# Substitutions in a minibinder against an archease domain-containing protein

The target is an archease domain-containing protein from a Nitrososphaerota archaeon.

Target sequence: MELPYRYIDDISVADAAIEVNSDTLEGIFIDSGKALTNTMVDDLKSIRTDIEYSFKVESREIDLLLYEFLEKLVIEKDANQMLFSEFEVKINQTENNSIISVIAHGEHIDYNRHELCADVKAVTLHKFNLTKEKENWKAEMILDI

Starting binder: SSLEVRLDVLFRMLEEAAGDERRRAAYEAFILFVFARMAGEGYDPERIAELYERYLRIRRASR

Here is the predicted structure of the unmutated complex.
Amino acid sequence: MELPYRYIDDISVADAAIEVNSDTLEGIFIDSGKALTNTMVDDLKSIRTDIEYSFKVESREIDLLLYEFLEKLVIEKDANQMLFSEFEVKINQTENNSIISVIAHGEHIDYNRHELCADVKAVTLHKFNLTKEKENWKAEMILDI
Amino acid sequence: SSLEVRLDVLFRMLEEAAGDERRRAAYEAFILFVFARMAGEGYDPERIAELYERYLRIRRASR
Repeated sequence: MELPYRYIDDISVADAAIEVNSDTLEGIFIDSGKALTNTMVDDLKSIRTDIEYSFKVESREIDLLLYEFLEKLVIEKDANQMLFSEFEVKINQTENNSIISVIAHGEHIDYNRHELCADVKAVTLHKFNLTKEKENWKAEMILDI
Repeated sequence: SSLEVRLDVLFRMLEEAAGDERRRAAYEAFILFVFARMAGEGYDPERIAELYERYLRIRRASR
């Protein structure tokens, strides 16, 4: 006998839940950026690295630093039709602040070469988490697709 | 709200794109799209107006 009901809003197909692990903080940013792009394109290697986009993010909270980094990539995709597959990341931390400098490498979306998958509408703050356990960093995020 | 957070990021991106007319135009178009979404979702008109005034100040200051 089936249950009398289920949560209809338990629609994991409308969200992409991602866990990223790295032994460096820079690796978390790099691999999260790649994971974001790979949510939207089946083969990350299909994205040529012909165009650079340089930016900085500054925050007192390291998890919000990661959030804004990812959100800028989503905005760039929507505003300028760009996808990025490679990242150079430098993180400068002081006692009260962190600044990340990024060079993102990618190209304009090519509807003939890129096998597009889910469209990421936004990075959500719901259950967004960046923690360090012993020698490893872990990021958890939910993408609105 | 998620649309307000997105506007905050877009405002910073617009400031950072000073001197880059192509990027600024793309960000401004997206900002206006987000305002249209907020209006369509029934956001408080006074809040929308407040954010729009902030957008206009940023646009003027960072040209």

Every structure and outcome here is a computed prediction, unconfirmed by experiment.

## Arg12→Lys

Problem: The starting binder is our first parent, the design to beat. Its Arg12, in helix 1, forms a salt bridge with target Glu68. Is Arg12→Lys predicted to be enhancing, neutral or detrimental for affinity?

Solution: Neutral, so the parent stays. Lysine makes the same salt bridge, suggesting that either long, positive side chain serves.

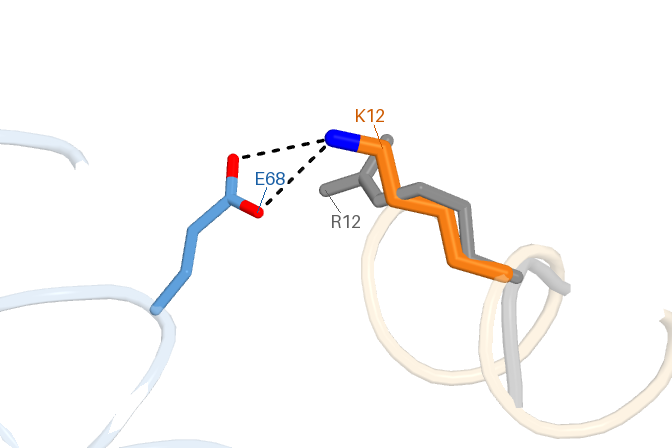
Arg12→Lys beside target Glu68, with the old side chain gray, the new one orange and target residues blue. These views use one predicted model apiece and draw its polar contacts as dashes; some don't hold up in repeat predictions, and the text doesn't count them.

## Phe30→Val

Problem: Binder Phe30, in helix 2, rests against target Ile75 and Asp78. How does Phe30→Val stack up against the parent on predicted binding?

Solution: Ahead, and it becomes the parent. Val30 meets target Asp78 and Ala79, while binder Tyr27 gains packing against target Ile75 and Glu76. Removing the bulky ring may let helix 2 settle more snugly.

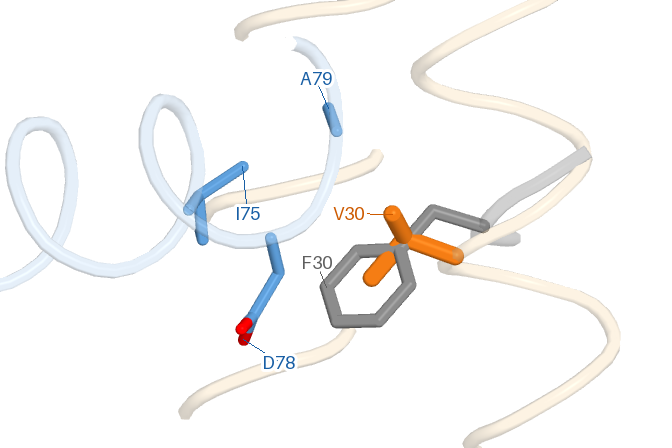
Phe30→Val with target Ile75, Asp78 and Ala79.

## Val9→Leu and Arg12→Met

Problem: In helix 1, Val9 touches target Glu68, Glu71 and Ile75, and Arg12 pairs with Glu68. Is modelled binding tighter or looser after Val9→Leu and Arg12→Met?

Solution: Much looser. Leu9 keeps valine's partners, but Met12 finds no lasting contact, and binder Tyr27 stops packing against target Glu76. The lost salt bridge is the likelier culprit, though the substitutions come together.

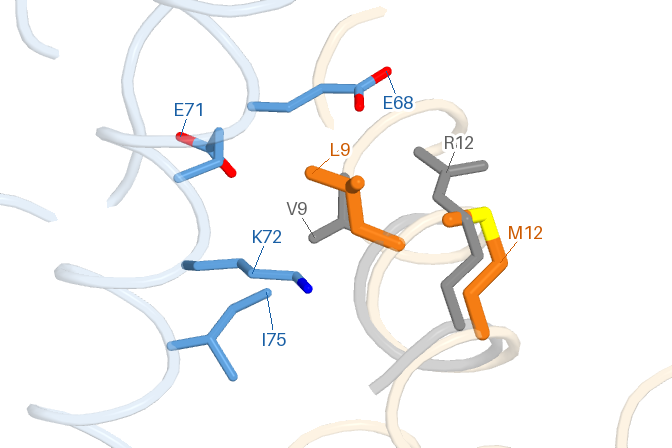
Val9→Leu and Arg12→Met with target Glu68, Glu71, Lys72 and Ile75.

## Ala26→Trp

Problem: Binder Ala26, in helix 2, lies against target Ala79. Is Ala26→Trp predicted to outperform the parent?

Solution: No, it underperforms badly, and no reliable placement emerges for the binder. Two alanines in contact imply a close approach, probably leaving no room for tryptophan.

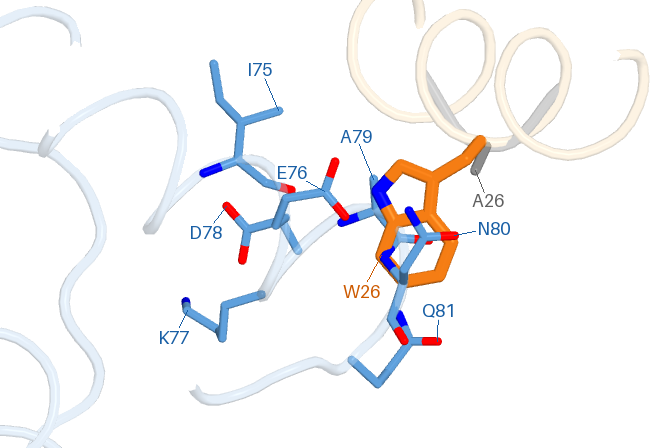
Ala26→Trp, laid onto the parent's pose, near target Ile75 through Gln81.

## Arg12→Asn and Glu16→Gln

Problem: In helix 1, Arg12 and Glu16 form salt bridges with target Glu68 and Lys72, respectively. Which tag fits the prediction for Arg12→Asn with Glu16→Gln: better, worse or tie?

Solution: Worse. Asn12 hydrogen-bonds to target Lys72, and Gln16 to the backbone of target Lys56, while binder Tyr27 and Val30 lose some packing. Neutral amides seem a poor trade for the charge pairs.

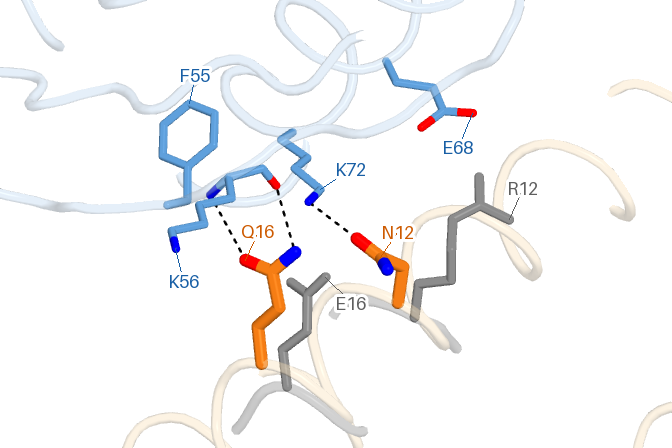
Arg12→Asn and Glu16→Gln with target Phe55, Lys56, Glu68 and Lys72.

## Met13→Leu and Arg23→Val

Problem: Met13, in helix 1, covers target Lys72 and Ile75. Arg23, in helix 2, touches target Tyr53 and pairs with Glu76. How would you classify the predicted effect of Met13→Leu with Arg23→Val?

Solution: Strongly detrimental. The binder sits differently, with Leu13 grazing target Ala122, Val123 and Thr124, and Val23 against Leu125. Losing methionine's flexible reach, arginine's charge or both may undo the original arrangement.

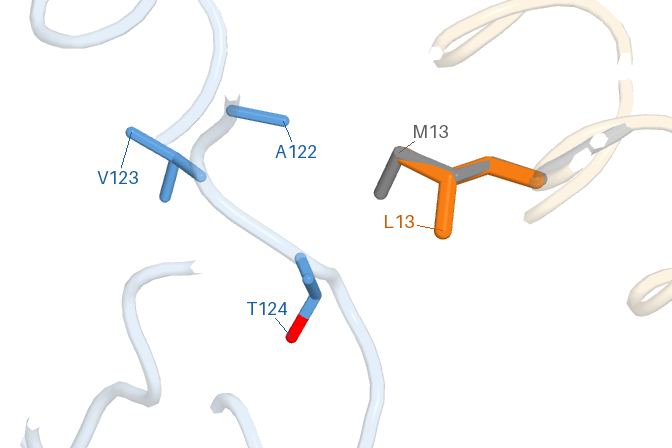
Met13→Leu near target Ala122, Val123 and Thr124, with the parent laid onto the new pose.

## Met13→Ala and Tyr27→Phe

Problem: Binder Met13 contacts target Lys72 and Ile75. Tyr27, in helix 2, touches target Ile75, Glu76 and Ala79 and hydrogen-bonds to Glu76. Where does Met13→Ala with Tyr27→Phe stand against the parent in the prediction?

Solution: Far behind. The binder relocates, leaving Ala13 without a stable partner and Phe27 against target Tyr67 and Leu125. Either methionine's packing or tyrosine's hydroxyl could be the missing anchor.

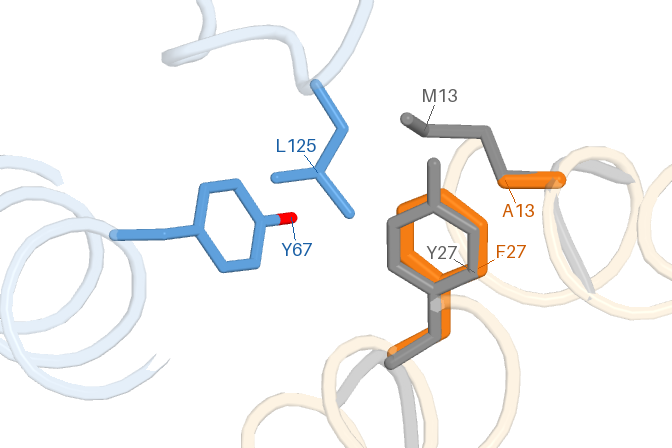
Tyr27→Phe and Met13→Ala with target Tyr67 and Leu125, the parent laid onto the new pose.

## Leu10→Val and Arg12→Phe

Problem: In helix 1, Leu10 leans on target Ile75, and Arg12 pairs with Glu68. Should we expect tighter or looser binding after Leu10→Val and Arg12→Phe?

Solution: Far looser. Val10 still reaches target Ile75, but Phe12 only brushes Lys56 and Lys72, and binder Tyr27 loses its packing with target Ile75 and Glu76. The missing charge is again suspect, although the shorter Val10 may contribute.

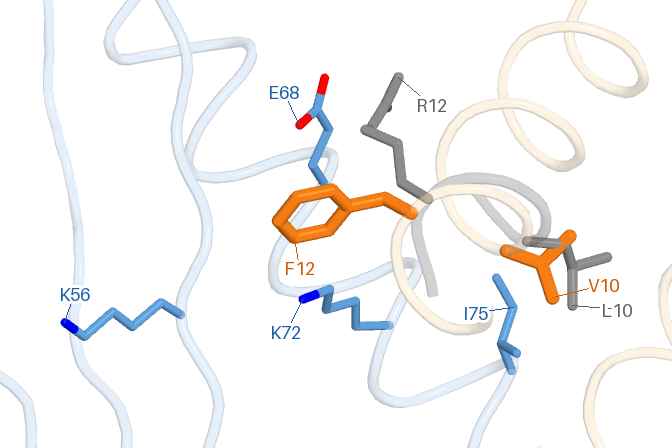
Leu10→Val and Arg12→Phe with target Lys56, Glu68, Lys72 and Ile75.

## Met13→Trp and Arg23→Gln

Problem: Binder Met13 lies across target Lys72 and Ile75, while Arg23 meets target Tyr53 and Glu76. Does Met13→Trp with Arg23→Gln beat the parent on computed binding?

Solution: No, it falls far short, and the binder's position becomes uncertain. Tryptophan may crowd the interface, and glutamine cannot form a salt bridge, but we cannot separate these effects.

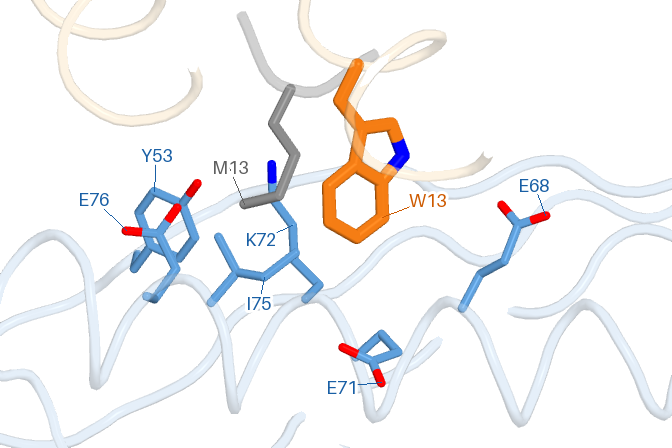
Met13→Trp near target Tyr53, Lys72, Ile75 and Glu76.

## Arg6→Lys and Val9→Leu

Problem: In helix 1, Arg6 forms salt bridges with target Glu71 and Asp78 and hydrogen-bonds to the Lys121 backbone. Binder Val9 touches target Glu68, Glu71 and Ile75. Is Arg6→Lys with Val9→Leu predicted to be better, worse or a tie?

Solution: Better, giving a new parent. Lys6 keeps those polar links and also nestles against target Glu71 and Ile75. Leu9 additionally reaches target Lys72, and binder Arg37 gains a salt bridge with target Asp144. Fuller packing with charge preserved probably helps, though neither substitution earns the credit alone. Leu9's presence here also points to Met12 as the trouble in their earlier pairing.

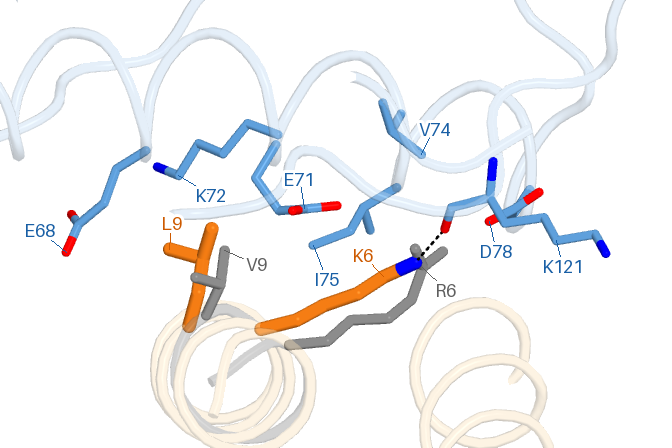
Arg6→Lys and Val9→Leu with target Glu68, Glu71, Lys72, Ile75, Asp78 and Lys121.

## Lys6→Tyr and Met13→Phe

Problem: Binder Lys6 bridges target Glu71 and Asp78, and Met13 rests against target Lys72 and Ile75. Are Lys6→Tyr and Met13→Phe together predicted to be enhancing, neutral or detrimental?

Solution: Detrimental. Phe13 keeps methionine's partners, and Tyr6 touches target Val74 and Ile75 and hydrogen-bonds to Asp78, but the salt bridges from position 6 vanish. Binder Leu9 loses packing, and although Tyr27 gains a hydrogen bond to target Lys72, Arg23 comes near that same positive residue. Less favorable electrostatics may explain the decline.

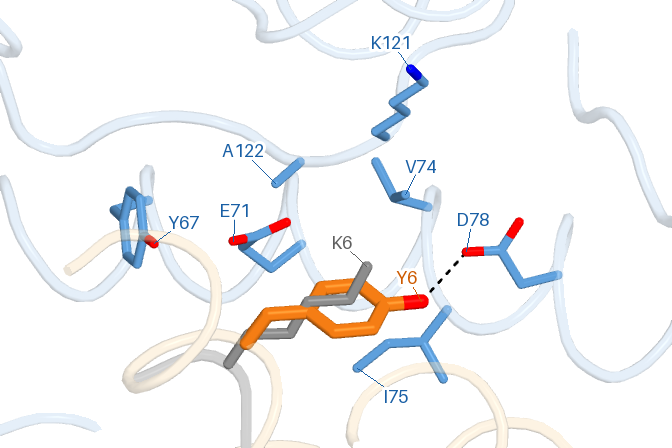
Lys6→Tyr among target Glu71, Val74, Ile75 and Asp78.

## Val5→Ala and Phe33→Lys

Problem: Val5, in helix 1, touches target Tyr67 and Leu125. Phe33, in helix 2, has no consistent target contact. How does Val5→Ala with Phe33→Lys compare with the parent on modelled binding?

Solution: It comes out ahead and becomes the parent. Ala5 retains only target Tyr67, and Lys33 has no regular partner either. The contacts do not explain the gain or show which substitution supplies it.

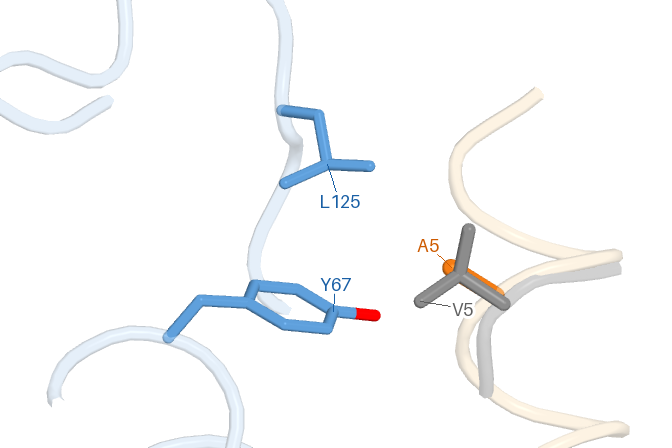
Val5→Ala with target Tyr67 and Leu125.

## Lys6→Asn and Arg12→His

Problem: Binder Lys6 pairs with target Glu71 and Asp78, and Arg12 with Glu68. Is predicted binding tighter or looser after Lys6→Asn and Arg12→His?

Solution: Much looser, and the binding geometry changes. Asn6 touches target Thr124 and hydrogen-bonds to Tyr67 and the backbones of Val123 and Leu125, while His12 holds on to nothing. These shorter, largely uncharged side chains probably cannot tether helix 1 to the acidic patch.

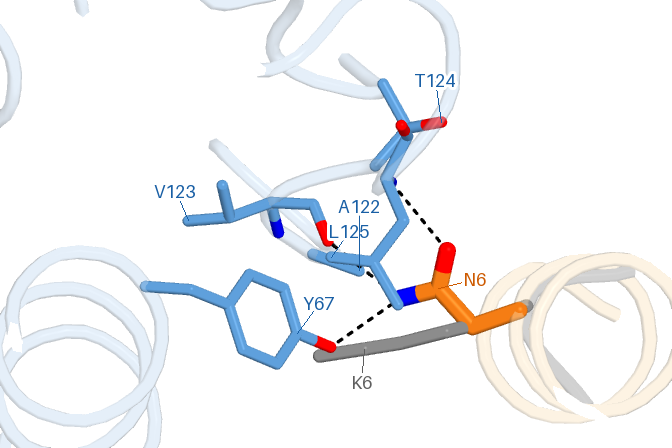
Lys6→Asn near target Tyr67, Val123, Thr124 and Leu125, with the parent laid onto the new pose.

## Lys6→Ile

Problem: Besides its salt bridges, binder Lys6 packs against target Glu71 and Ile75, hydrogen-bonds to the Lys121 backbone and makes a backbone hydrogen bond with Tyr67. Is Lys6→Ile expected to outperform the parent?

Solution: No, it underperforms. Ile6 touches only target Glu71, and a regained salt bridge between binder Glu16 and target Lys72 does not compensate. This lone substitution suggests that position 6 needs a long side chain with a positive tip.

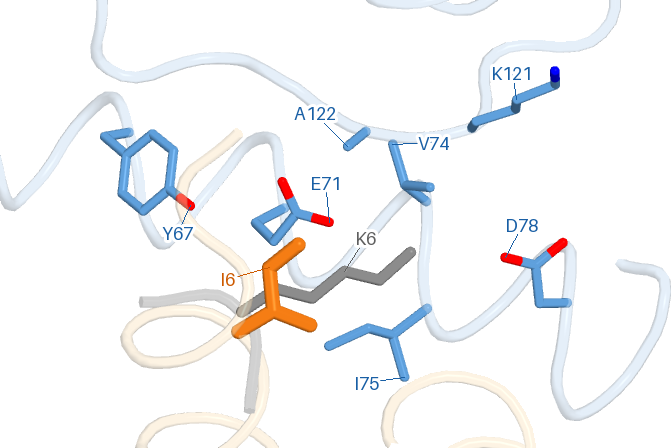
Lys6→Ile with target Tyr67, Glu71, Ile75, Asp78 and Lys121.

## Leu9→Ala and Arg22→Ala

Problem: Binder Leu9 spans target Glu68, Glu71, Lys72 and Ile75. Arg22, in helix 2, hydrogen-bonds to target Asn80. How would you tag the prediction for Leu9→Ala with Arg22→Ala: better, worse or tie?

Solution: Worse. Ala9 reaches only target Glu71, and Ala22 loses touch. Binder Glu16 pairs with target Lys72, but binder Ser2 loses its hydrogen bond to the target Leu125 backbone, and Lys6 its bridge to Glu71. Shrinking position 9 may weaken its neighbors' hold, though losing Arg22 could also matter.

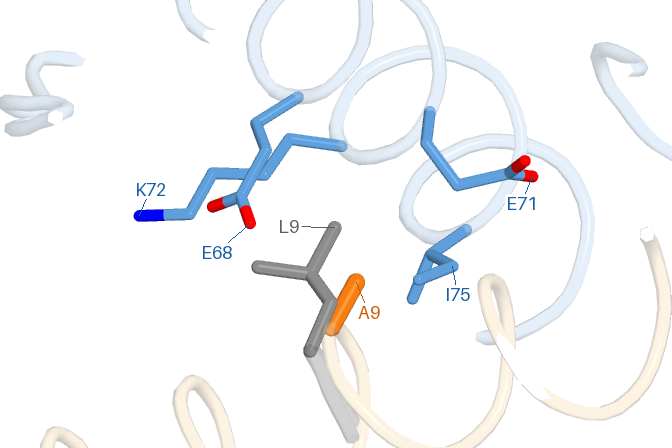
Leu9→Ala with target Glu68, Glu71, Lys72 and Ile75.

## Ala39→Val

Problem: Binder Ala39, in helix 2, makes no sustained contact with the target. How would you classify the predicted effect of Ala39→Val on affinity?

Solution: Neutral, so the parent stays. Val39 also remains clear of the target, which presumably makes the extra bulk unimportant.

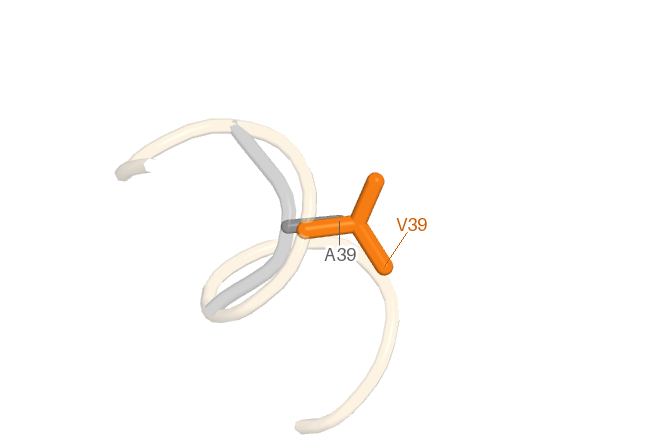
Ala39→Val, with no target residue close enough to draw.

## Val30→Ala

Problem: Binder Val30 sits against target Asp78 and Ala79. How does Val30→Ala stack up against the parent on computed binding?

Solution: Far behind, with no dependable placement for the binder. Since valine also beats phenylalanine, this site seems to favor an intermediate size, enough to fill the space without crowding it.

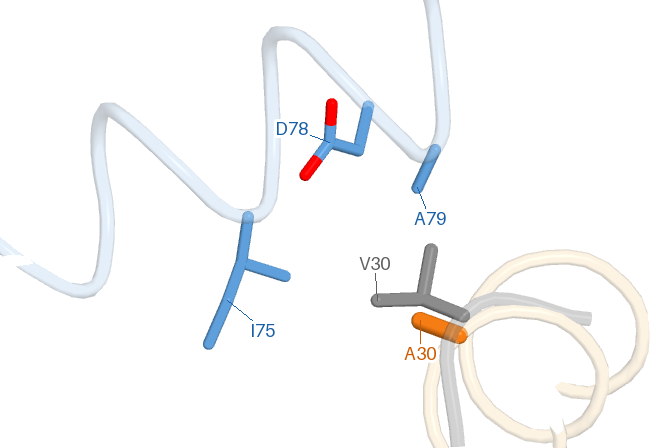
Val30→Ala with target Ile75, Asp78 and Ala79.

## The resulting design

The best design carries Val5→Ala, Arg6→Lys, Val9→Leu, Phe30→Val and Phe33→Lys. It is predicted to bind far better than the starting binder, with a confidently modelled interface.

Final sequence: SSLEAKLDLLFRMLEEAAGDERRRAAYEAVILKVFARMAGEGYDPERIAELYERYLRIRRASR

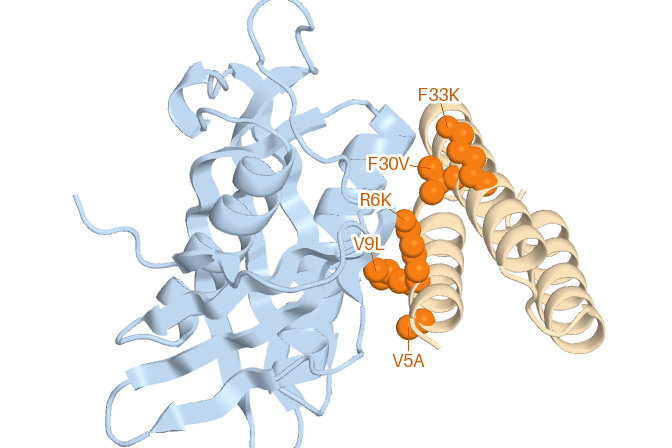
The final complex, with the target pale blue, the binder pale orange and side chains that differ from the start as orange spheres.

## What this target wants

The predictions favor nonpolar packing around target Ile75, flanked by positive charges facing the target's acidic residues. On binder helix 1, Leu9, Leu10 and Met13 supply the packing, Lys6 meets target Glu71 and Asp78, and arginine or lysine at position 12 meets Glu68. On helix 2, small Ala26 and medium-sized Val30 fit against target Ala79, Tyr27 covers target Ile75 and hydrogen-bonds to Glu76, and Arg23 pairs with Glu76. At the edges, binder Ser2, Ala5, Arg22 and Arg37 reach target Leu125, Tyr67, Asn80 and Asp144, respectively.

The predictions disfavor removing the charge at binder position 6 or 12, placing tryptophan at 26, and using alanine or phenylalanine at 30. They also favor keeping Met13, Arg23 and Tyr27, though these lessons, like the cost of an uncharged position 12, rest on paired substitutions.